Nanobody design against an acidic face of a CdiI immunity protein

The surface that this nanobody covers, on a CdiI immunity protein domain-containing protein from Oceanospirillales, is formed by helices and their neighbouring loops. It is rich in aspartate and glutamate, with aliphatic and aromatic side chains among them.

Target sequence: MEWFERLADKYNLFACEQDMGITNANGDRLDEYIDIFLNHQAEDKWEWEELADLVFESANEIMLDGELSIEQTERIKLIVLEHKDKYPNQFKYWINFSNETDYPIKKLVKLGIVK

Starting nanobody: EVQLLESGGGLVQAGDSLRLSCAASGRNVSRRAMGWFRQAPGKEREFVAAISWNGGSTYYADSVKGRFTISRDNAKNTVYLQMNSLKPEDTAIYYCAAHKRLLDIEGIVEGTSVYWGQGTQVTVSS

In silico complex, binder last:
């Protein structure tokens, strides 16, 4: 069983070798996805990259129509602060995302990295 | 969980016009960039046109510029491709695409990170 299939089975996600985090993004599951990121014992960098996308894309979905809770905001900032050096390409993507779109989560990621 | 359903394909004569529709349903479809691709027999799928989520920007393949117009109606969650001055070379299965990432249009021309529709056949006879 491939790593993305194991991850999908474990956490009730659609199994996708590419774009798994983006495909499964869901603002209604954000708290669950944060818990998964914090508690998952990944064997592979691919797992962390997809789980990070799962969190950030789900948070962005909420922020398009509203605001994250204080707790959600603080937990995501902690994720960024603790993991930015481990997964620099993923965080560089979110910081360097196109300026043509005012992507709300980009500001939150920058705050975590600066601090 | 995004679903795309194309319609409006058919058999027409060269010089005719045809309008394709793509009805989108699912999460946040009105906030997704949308596009059209086509695949002729024996060829790879190729980009035709794209439109930003709010309709503010449109992009076209050189082979269709001036003949095809992409538009959208977010009240109906529908994207249109108006095809004028059709040529036999336009014969293909036309696919609707929606960007997986909200607000984002980057990568849509390459067909990366998109949801795909089932396709609708357009046949242009000489």
């Amino acid at each position: 069983m491939e790593w993305f299939e194991r991850l999908a089975d474990k956490y009730n996600l659609f199994a996708c070798e590419q774009d798994m985090g983006i495909t499964n993004a869901n603002g209604d599951r954000l708290d669950e996805y944060i818990d998964i990121f914090l508690n998952h014992q990944a064997e592979d960098k691919w797992e962390w990259e997809e789980l990070a996308d799962l969190v950030f894309e789900s948070a962005n979905e909420i922020m398009l129509d509203g605001e994250l809770s204080i707790e959600q905001t603080e937990r995501i900032k902690l994720i960024v602060l603790e993991h930015k050096d481990k997964y620099p390409n993923q965080f560089k993507y979110w910081i360097n995302f196109s300026n043509e779109t005012d992507y709300p989560i980009k500001k939150l990621v920058k705050l975590g990295i600066v601090k | 969980e995004v679903q795309l359903l194309e319609s409006g394909g058919g058999l027409v004569q060269a010089g005719d016009s045809l309008r394709l529709s793509c009805a989108a349903s699912g999460r946040n479809v009105s906030r997704r960039a949308m596009g059209w691709f086509r695949q002729a027999p024996g060829k790879e799928r190729e980009f035709v046109a794209a439109i930003s989520w709010n309709g503010g920007s449109t992009y076209y393949a050189d082979s269709v510029k001036g003949r095809f117009t992409i538009s959208r109606d977010n009240a109906k969650n529908t994207v249109y491709l108006q095809m004028n001055s059709l040529k036999p070379e336009d014969t293909a299965i036309y696919y609707c695409a929606a960007h997986k990432r909200l607000l984002d249009i980057e990568g849509i021309v390459e067909g990366t990170s998109v949801y795909w529709g089932q396709g609708t056949q357009v046949t242009v006879s000489s």

Numbering is sequential along each chain. Changed residues belong to the nanobody, and the residues they contact belong to the target. All structures and binding effects described here, however plausible, are computed rather than measured. Each mutant is made from, and compared with, the best design so far.

1. Lys100→Ser replaces a CDR3 lysine that forms a salt bridge with target Asp19 and a hydrogen bond with Thr23. The change is predicted to impair binding and is dropped. No reliable complex emerges, probably because serine is too short and lacks the charge to pair with Asp19.

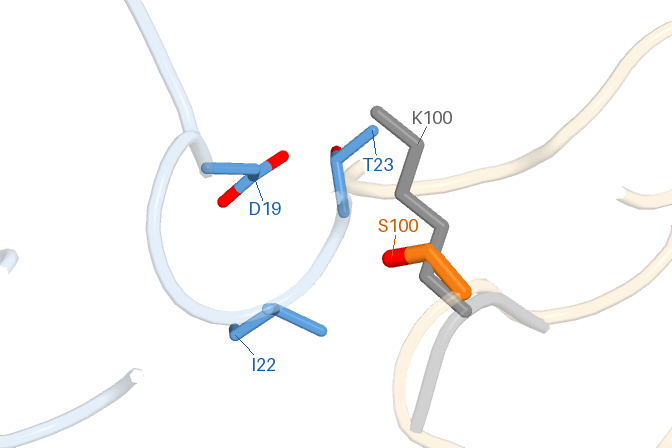
Lys100→Ser overlaid on the earlier pose near target Asp19, Ile22 and Thr23, with the old side chain gray, the new one orange and target residues blue, as in all close-ups. In every panel, a dashed line is a polar contact in that particular model; the description keeps to bonds found in a majority of the models.

2. In Asn28→Arg + Glu110→Arg, the CDR1 asparagine hydrogen-bonds to target Glu61, while the CDR3 glutamate has no steady partner. The pair is predicted to improve binding and is kept. Arg28 forms a salt bridge with Asp65, and Arg110 makes no lasting contact. Both add positive charge near an acidic surface, so either may contribute.

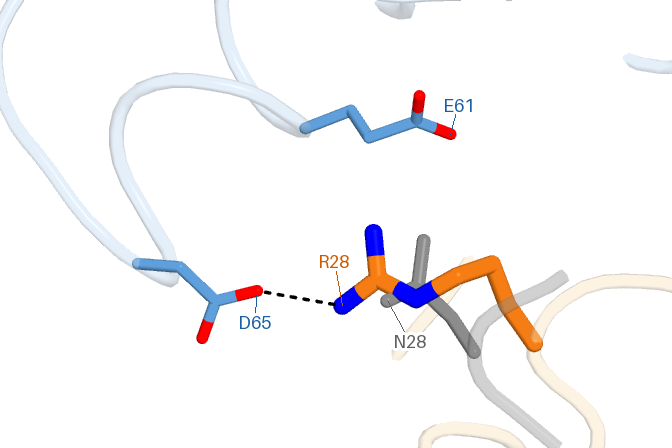
Asn28→Arg with target Glu61 and Asp65.

3. Leu102→Phe + Leu103→Gly + Ile108→Leu + Ser113→Arg reworks CDR3. Leu102 rests on target Glu61 and Leu64, Leu103 on Leu64 and Tyr103; Ile108 has no steady contact, and Ser113 hydrogen-bonds to Asp19. Binding is predicted to improve, and all four changes are carried forward. The nanobody shifts, its Arg28 leaving target Asp65 for Asn26 and Asp28. Phe102 lies against Ala25 and Glu61 with a backbone hydrogen bond to Asn60, Gly103 only grazes the target, and Leu108 stays clear. Arg113 forms a salt bridge with Asp19 and a hydrogen bond with Tyr93. The new fit may explain the gain, but no single change can be credited.

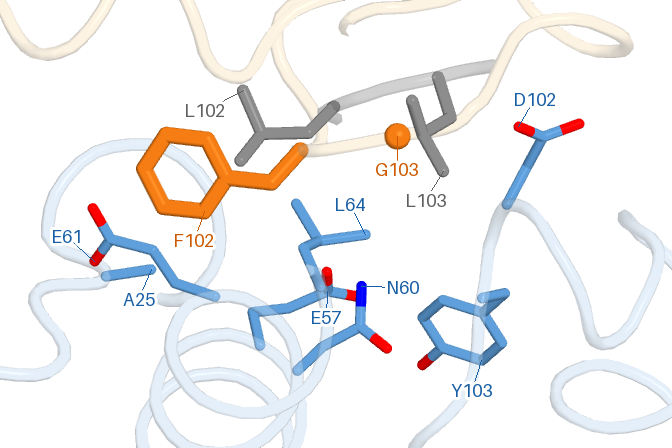
Leu102→Phe and Leu103→Gly with target Ala25, Asn60, Glu61, Leu64 and Tyr103.

4. Arg28→His + Gly56→Asp + Gly103→Tyr + Arg113→Asn replaces arginines paired with target Asp28 and Glu61 (position 28) and Asp19 (position 113). Gly56, in CDR2, has no steady contact, and Gly103 brushes Leu64 and Asp102. The set is predicted to impair binding severely and is discarded. It yields no dependable pose; lost positive charge and crowding at 103 are both possible causes.

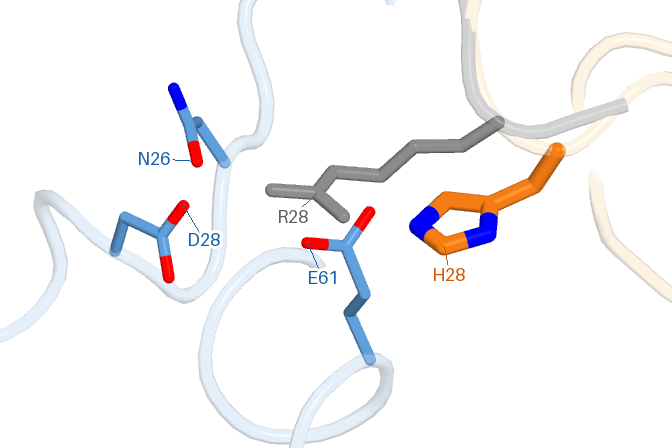
Arg28→His with target Asn26, Asp28 and Glu61.

5. Arg28→Gln + Arg31→Gly removes two CDR1 arginines that together pair with target Asp28, Glu61 and Asp65; Arg31 also lies against Leu64. These changes are predicted to impair binding greatly. The complex becomes uncertain, presumably because neither replacement can form salt bridges.

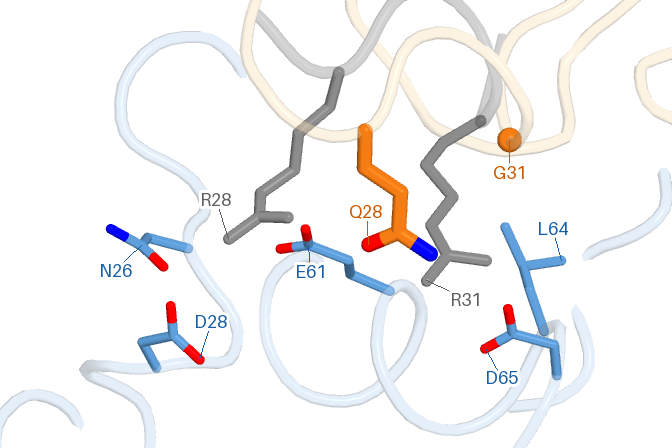
Arg28→Gln and Arg31→Gly with target Asn26, Asp28, Glu61, Leu64 and Asp65.

6. Arg31→Ile + Phe102→Trp alters the arginine bridging target Glu61 and Asp65 and the ring resting on Ala25 and Glu61. Again the mutant is predicted to impair binding heavily, and it has no convincing pose. The lost charge, the larger ring or both could be responsible.

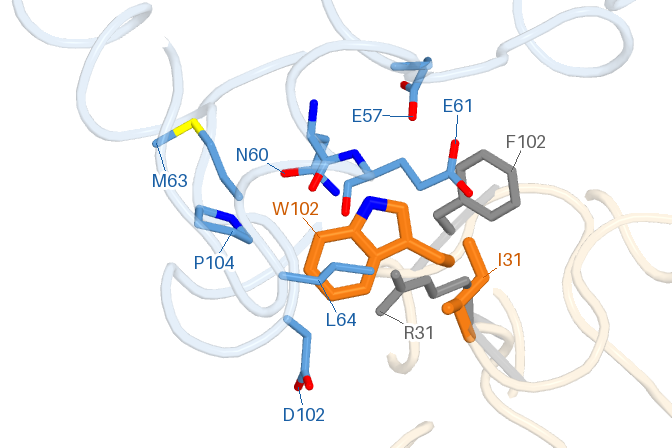
Arg31→Ile and Phe102→Trp overlaid on the earlier pose near target Glu57, Asn60, Glu61 and Leu64.

7. In Ser52→Pro + Arg101→Lys + Phe102→Leu + Arg113→Pro, Ser52 of CDR2 grazes target Asp102, while Arg101 pairs with Glu57 and lies along Ile22, Phe97 and Tyr103. Phe102 covers Ala25 and Glu61, and Arg113 pairs with Asp19. The combination is predicted to impair binding sharply. No trustworthy complex results; besides disturbing these contacts, the mutant brings in two prolines that may distort the backbone.

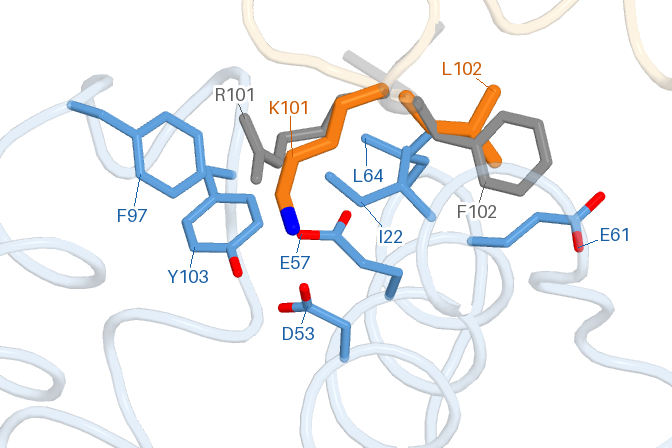
Arg101→Lys and Phe102→Leu overlaid on the earlier pose near target Ile22, Glu57, Glu61 and Phe97.

8. Phe102→Trp alone enlarges the ring that sits on target Ala25 and Glu61. This is enough to impair predicted binding severely, leaving the docking unresolved. The site probably fits a phenyl ring too closely to accept an indole.

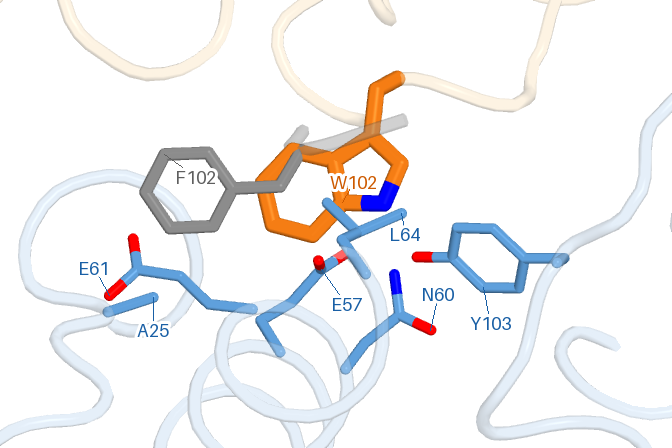
Phe102→Trp with target Ala25, Glu57, Asn60 and Glu61.

9. Arg27→His + Lys100→Leu + Gly103→Asn + Arg110→Ile affects Arg27's hydrogen bond to the backbone of target Ala25 and Lys100's salt bridge with Asp19. Gly103 and Arg110 touch only lightly, the latter at Phe97. Together the changes are predicted to impair binding greatly, and no credible pose is found. Losing Lys100 is a plausible cause, given mutant 1, though three positive charges go at once.

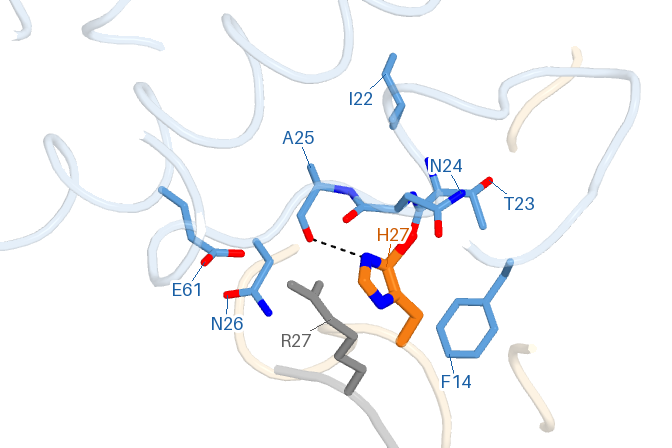
Arg27→His with target Thr23, Asn24, Ala25 and Asn26.

10. Arg31→Trp puts an aromatic ring where arginine lies on target Leu64 and pairs with Glu61 and Asp65. It is predicted to impair binding and is not kept. Trp31 rests against Leu64 and Asp65, but both salt bridges disappear, as do the bonds from nanobody Arg28 to target Asn26 and Asp28. Packing seems only a partial substitute for charge here.

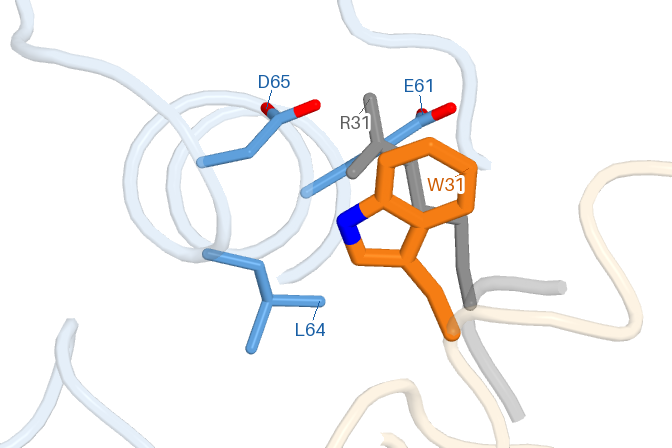
Arg31→Trp with target Glu61, Leu64 and Asp65.

11. Arg27→Ser shortens a CDR1 side chain that hydrogen-bonds to the backbone of target Ala25. The change is predicted to improve binding and is retained. Ser27 has no steady contact, while nanobody Arg31 gains a hydrogen bond to the Glu61 backbone. The contacts do not clearly explain the gain, although Arg27 had already lost its salt bridge with Glu61 in mutant 3.

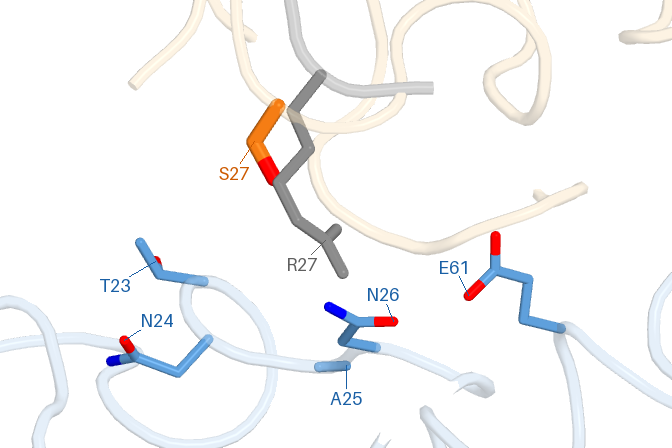
Arg27→Ser with target Ala25, Asn26 and Glu61.

12. Arg113→Tyr replaces a side chain that lies against target Asp19 and pairs with it. Binding is predicted to be greatly impaired. Tyr113 finds no steady partner, which suggests that the rigid ring cannot settle where the flexible arginine did.

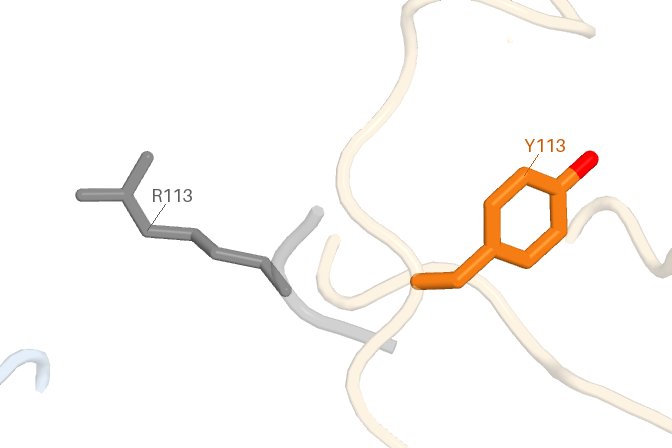
Arg113→Tyr, with the earlier nanobody overlaid on the new pose and no target residue near enough to draw.

13. Arg28→Lys + Arg113→Leu changes the arginine contacting target Asn26, Asp28 and Glu61 and the one paired with Asp19. Predicted binding is essentially unchanged, so the best design so far stands. Lys28 keeps the salt bridge with Glu61 but not Asp28, and Leu113 brushes Asp19, Ile22 and Tyr93. The salt bridge at 113 thus appears dispensable in this setting, and tyrosine's effect may owe more to shape than to charge.

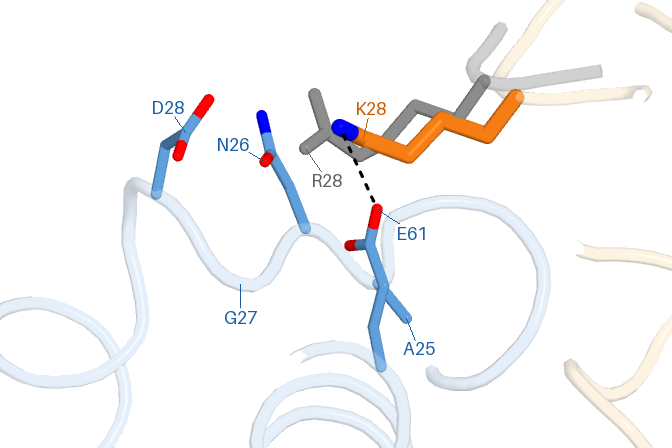
Arg28→Lys with target Asn26, Asp28 and Glu61.

14. Asp104→Val exchanges a CDR3 aspartate that rests on target Phe97. It is predicted to improve binding and joins the design. Val104 contacts both Phe97 and Tyr103. A nonpolar side chain probably suits these rings better, and the change also removes a negative charge near an acidic surface.

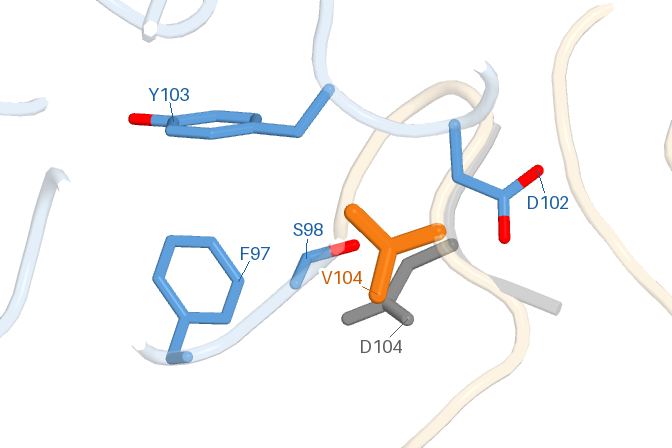
Asp104→Val with target Phe97, Ser98, Asp102 and Tyr103.

15. In Arg101→Lys + Gly103→Met, the arginine pairs with target Asp53 and Glu57, hydrogen-bonds to Tyr93 and lies on Ile22 and Phe97; the glycine skims Leu64 and Asp102. The pair is predicted to impair binding severely, with no reliable complex. Lysine may be unable to serve so many partners, or methionine may crowd the interface.

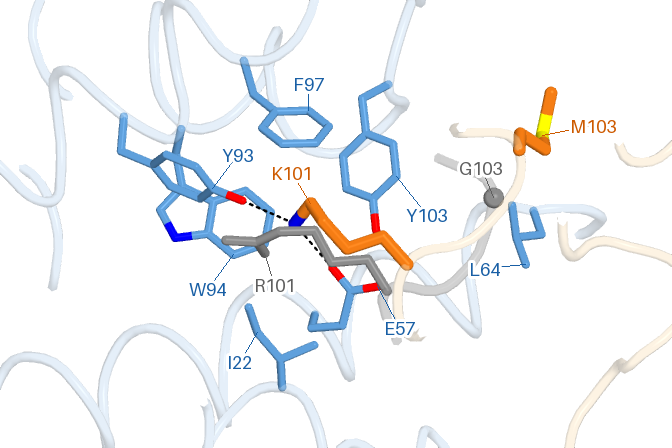
Arg101→Lys and Gly103→Met with target Ile22, Glu57, Leu64, Tyr93 and Phe97.

16. Phe102→Leu + Arg113→Ser restores two starting residues, replacing the ring on target Ala25, Glu57 and Glu61 and the arginine bonded to Asp19 and Tyr93. These reversions are predicted to impair binding greatly, and the pose is left in doubt. The shifted arrangement may depend on the phenyl ring, though a small residue at 113 could also matter.

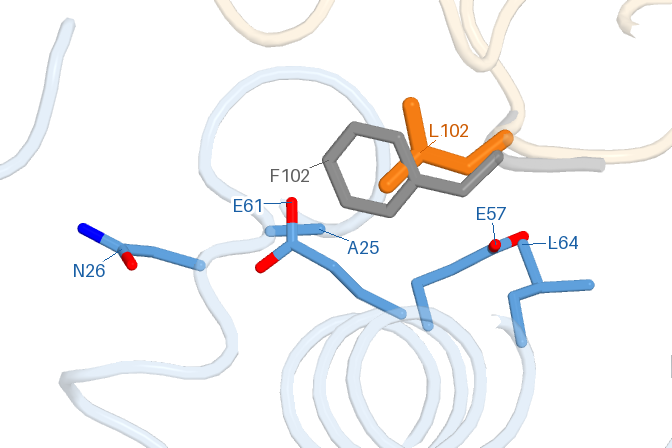
Phe102→Leu with target Ala25, Glu57, Glu61 and Leu64.

17. Arg31→Met substitutes a long, neutral side chain for the arginine on target Glu61, Leu64 and Asp65. It is predicted to impair binding drastically and gives no convincing complex. As with tryptophan, the missing salt bridges are the likely reason.

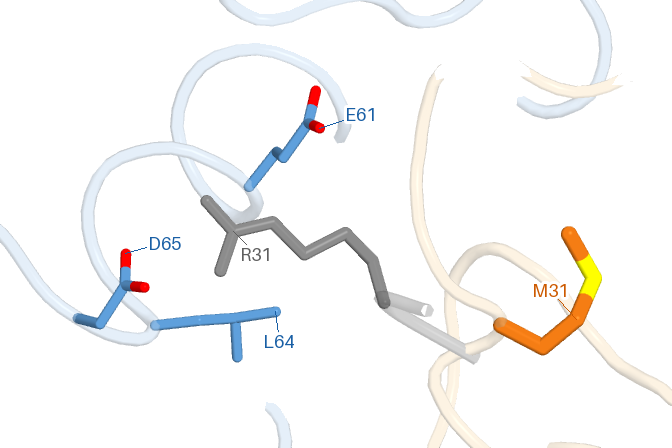
Arg31→Met overlaid on the earlier pose near target Glu61, Leu64 and Asp65.

The best design overall is mutant 14, which also carries the changes of mutants 2, 3 and 11. It is predicted to bind far better than the starting nanobody, through a confidently modelled interface.

Final nanobody: EVQLLESGGGLVQAGDSLRLSCAASGSRVSRRAMGWFRQAPGKEREFVAAISWNGGSTYYADSVKGRFTISRDNAKNTVYLQMNSLKPEDTAIYYCAAHKRFGVIEGLVRGTRVYWGQGTQVTVSS

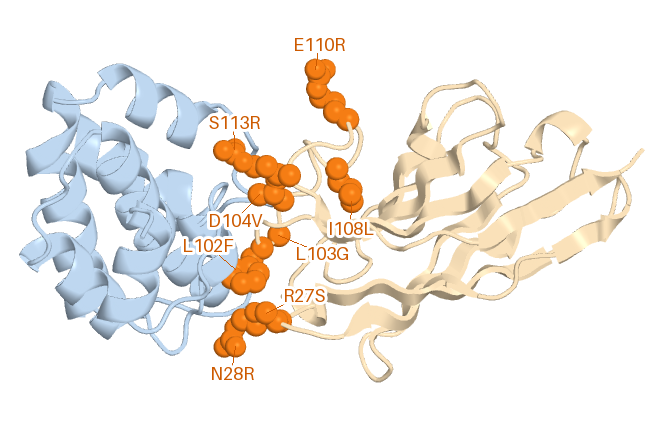
The final complex, with the target pale blue, the nanobody pale orange and side chains that differ from the start as orange spheres.

The predictions favor a binder that places positive charges precisely on this target's acids: Arg31 on Glu61 and Asp65, Lys100 on Asp19, and arginine, or perhaps lysine, at 28 beside Glu61. Arg101 reaches Asp53, Glu57 and Tyr93, although it is never changed alone. Among these charges, the preferred packing comes from Phe102 on Ala25, Glu57 and Glu61 and from Val104 on Phe97 and Tyr103, with nanobody Trp53 resting on Leu64 and Asp65. Serine is favored over arginine at 27, while 113 takes arginine or, alongside Lys28, leucine. The models argue against neutral residues at 31 and 100, tryptophan at 102, tyrosine at 113 and aspartate at 104, and, less directly, against enlarging Gly103.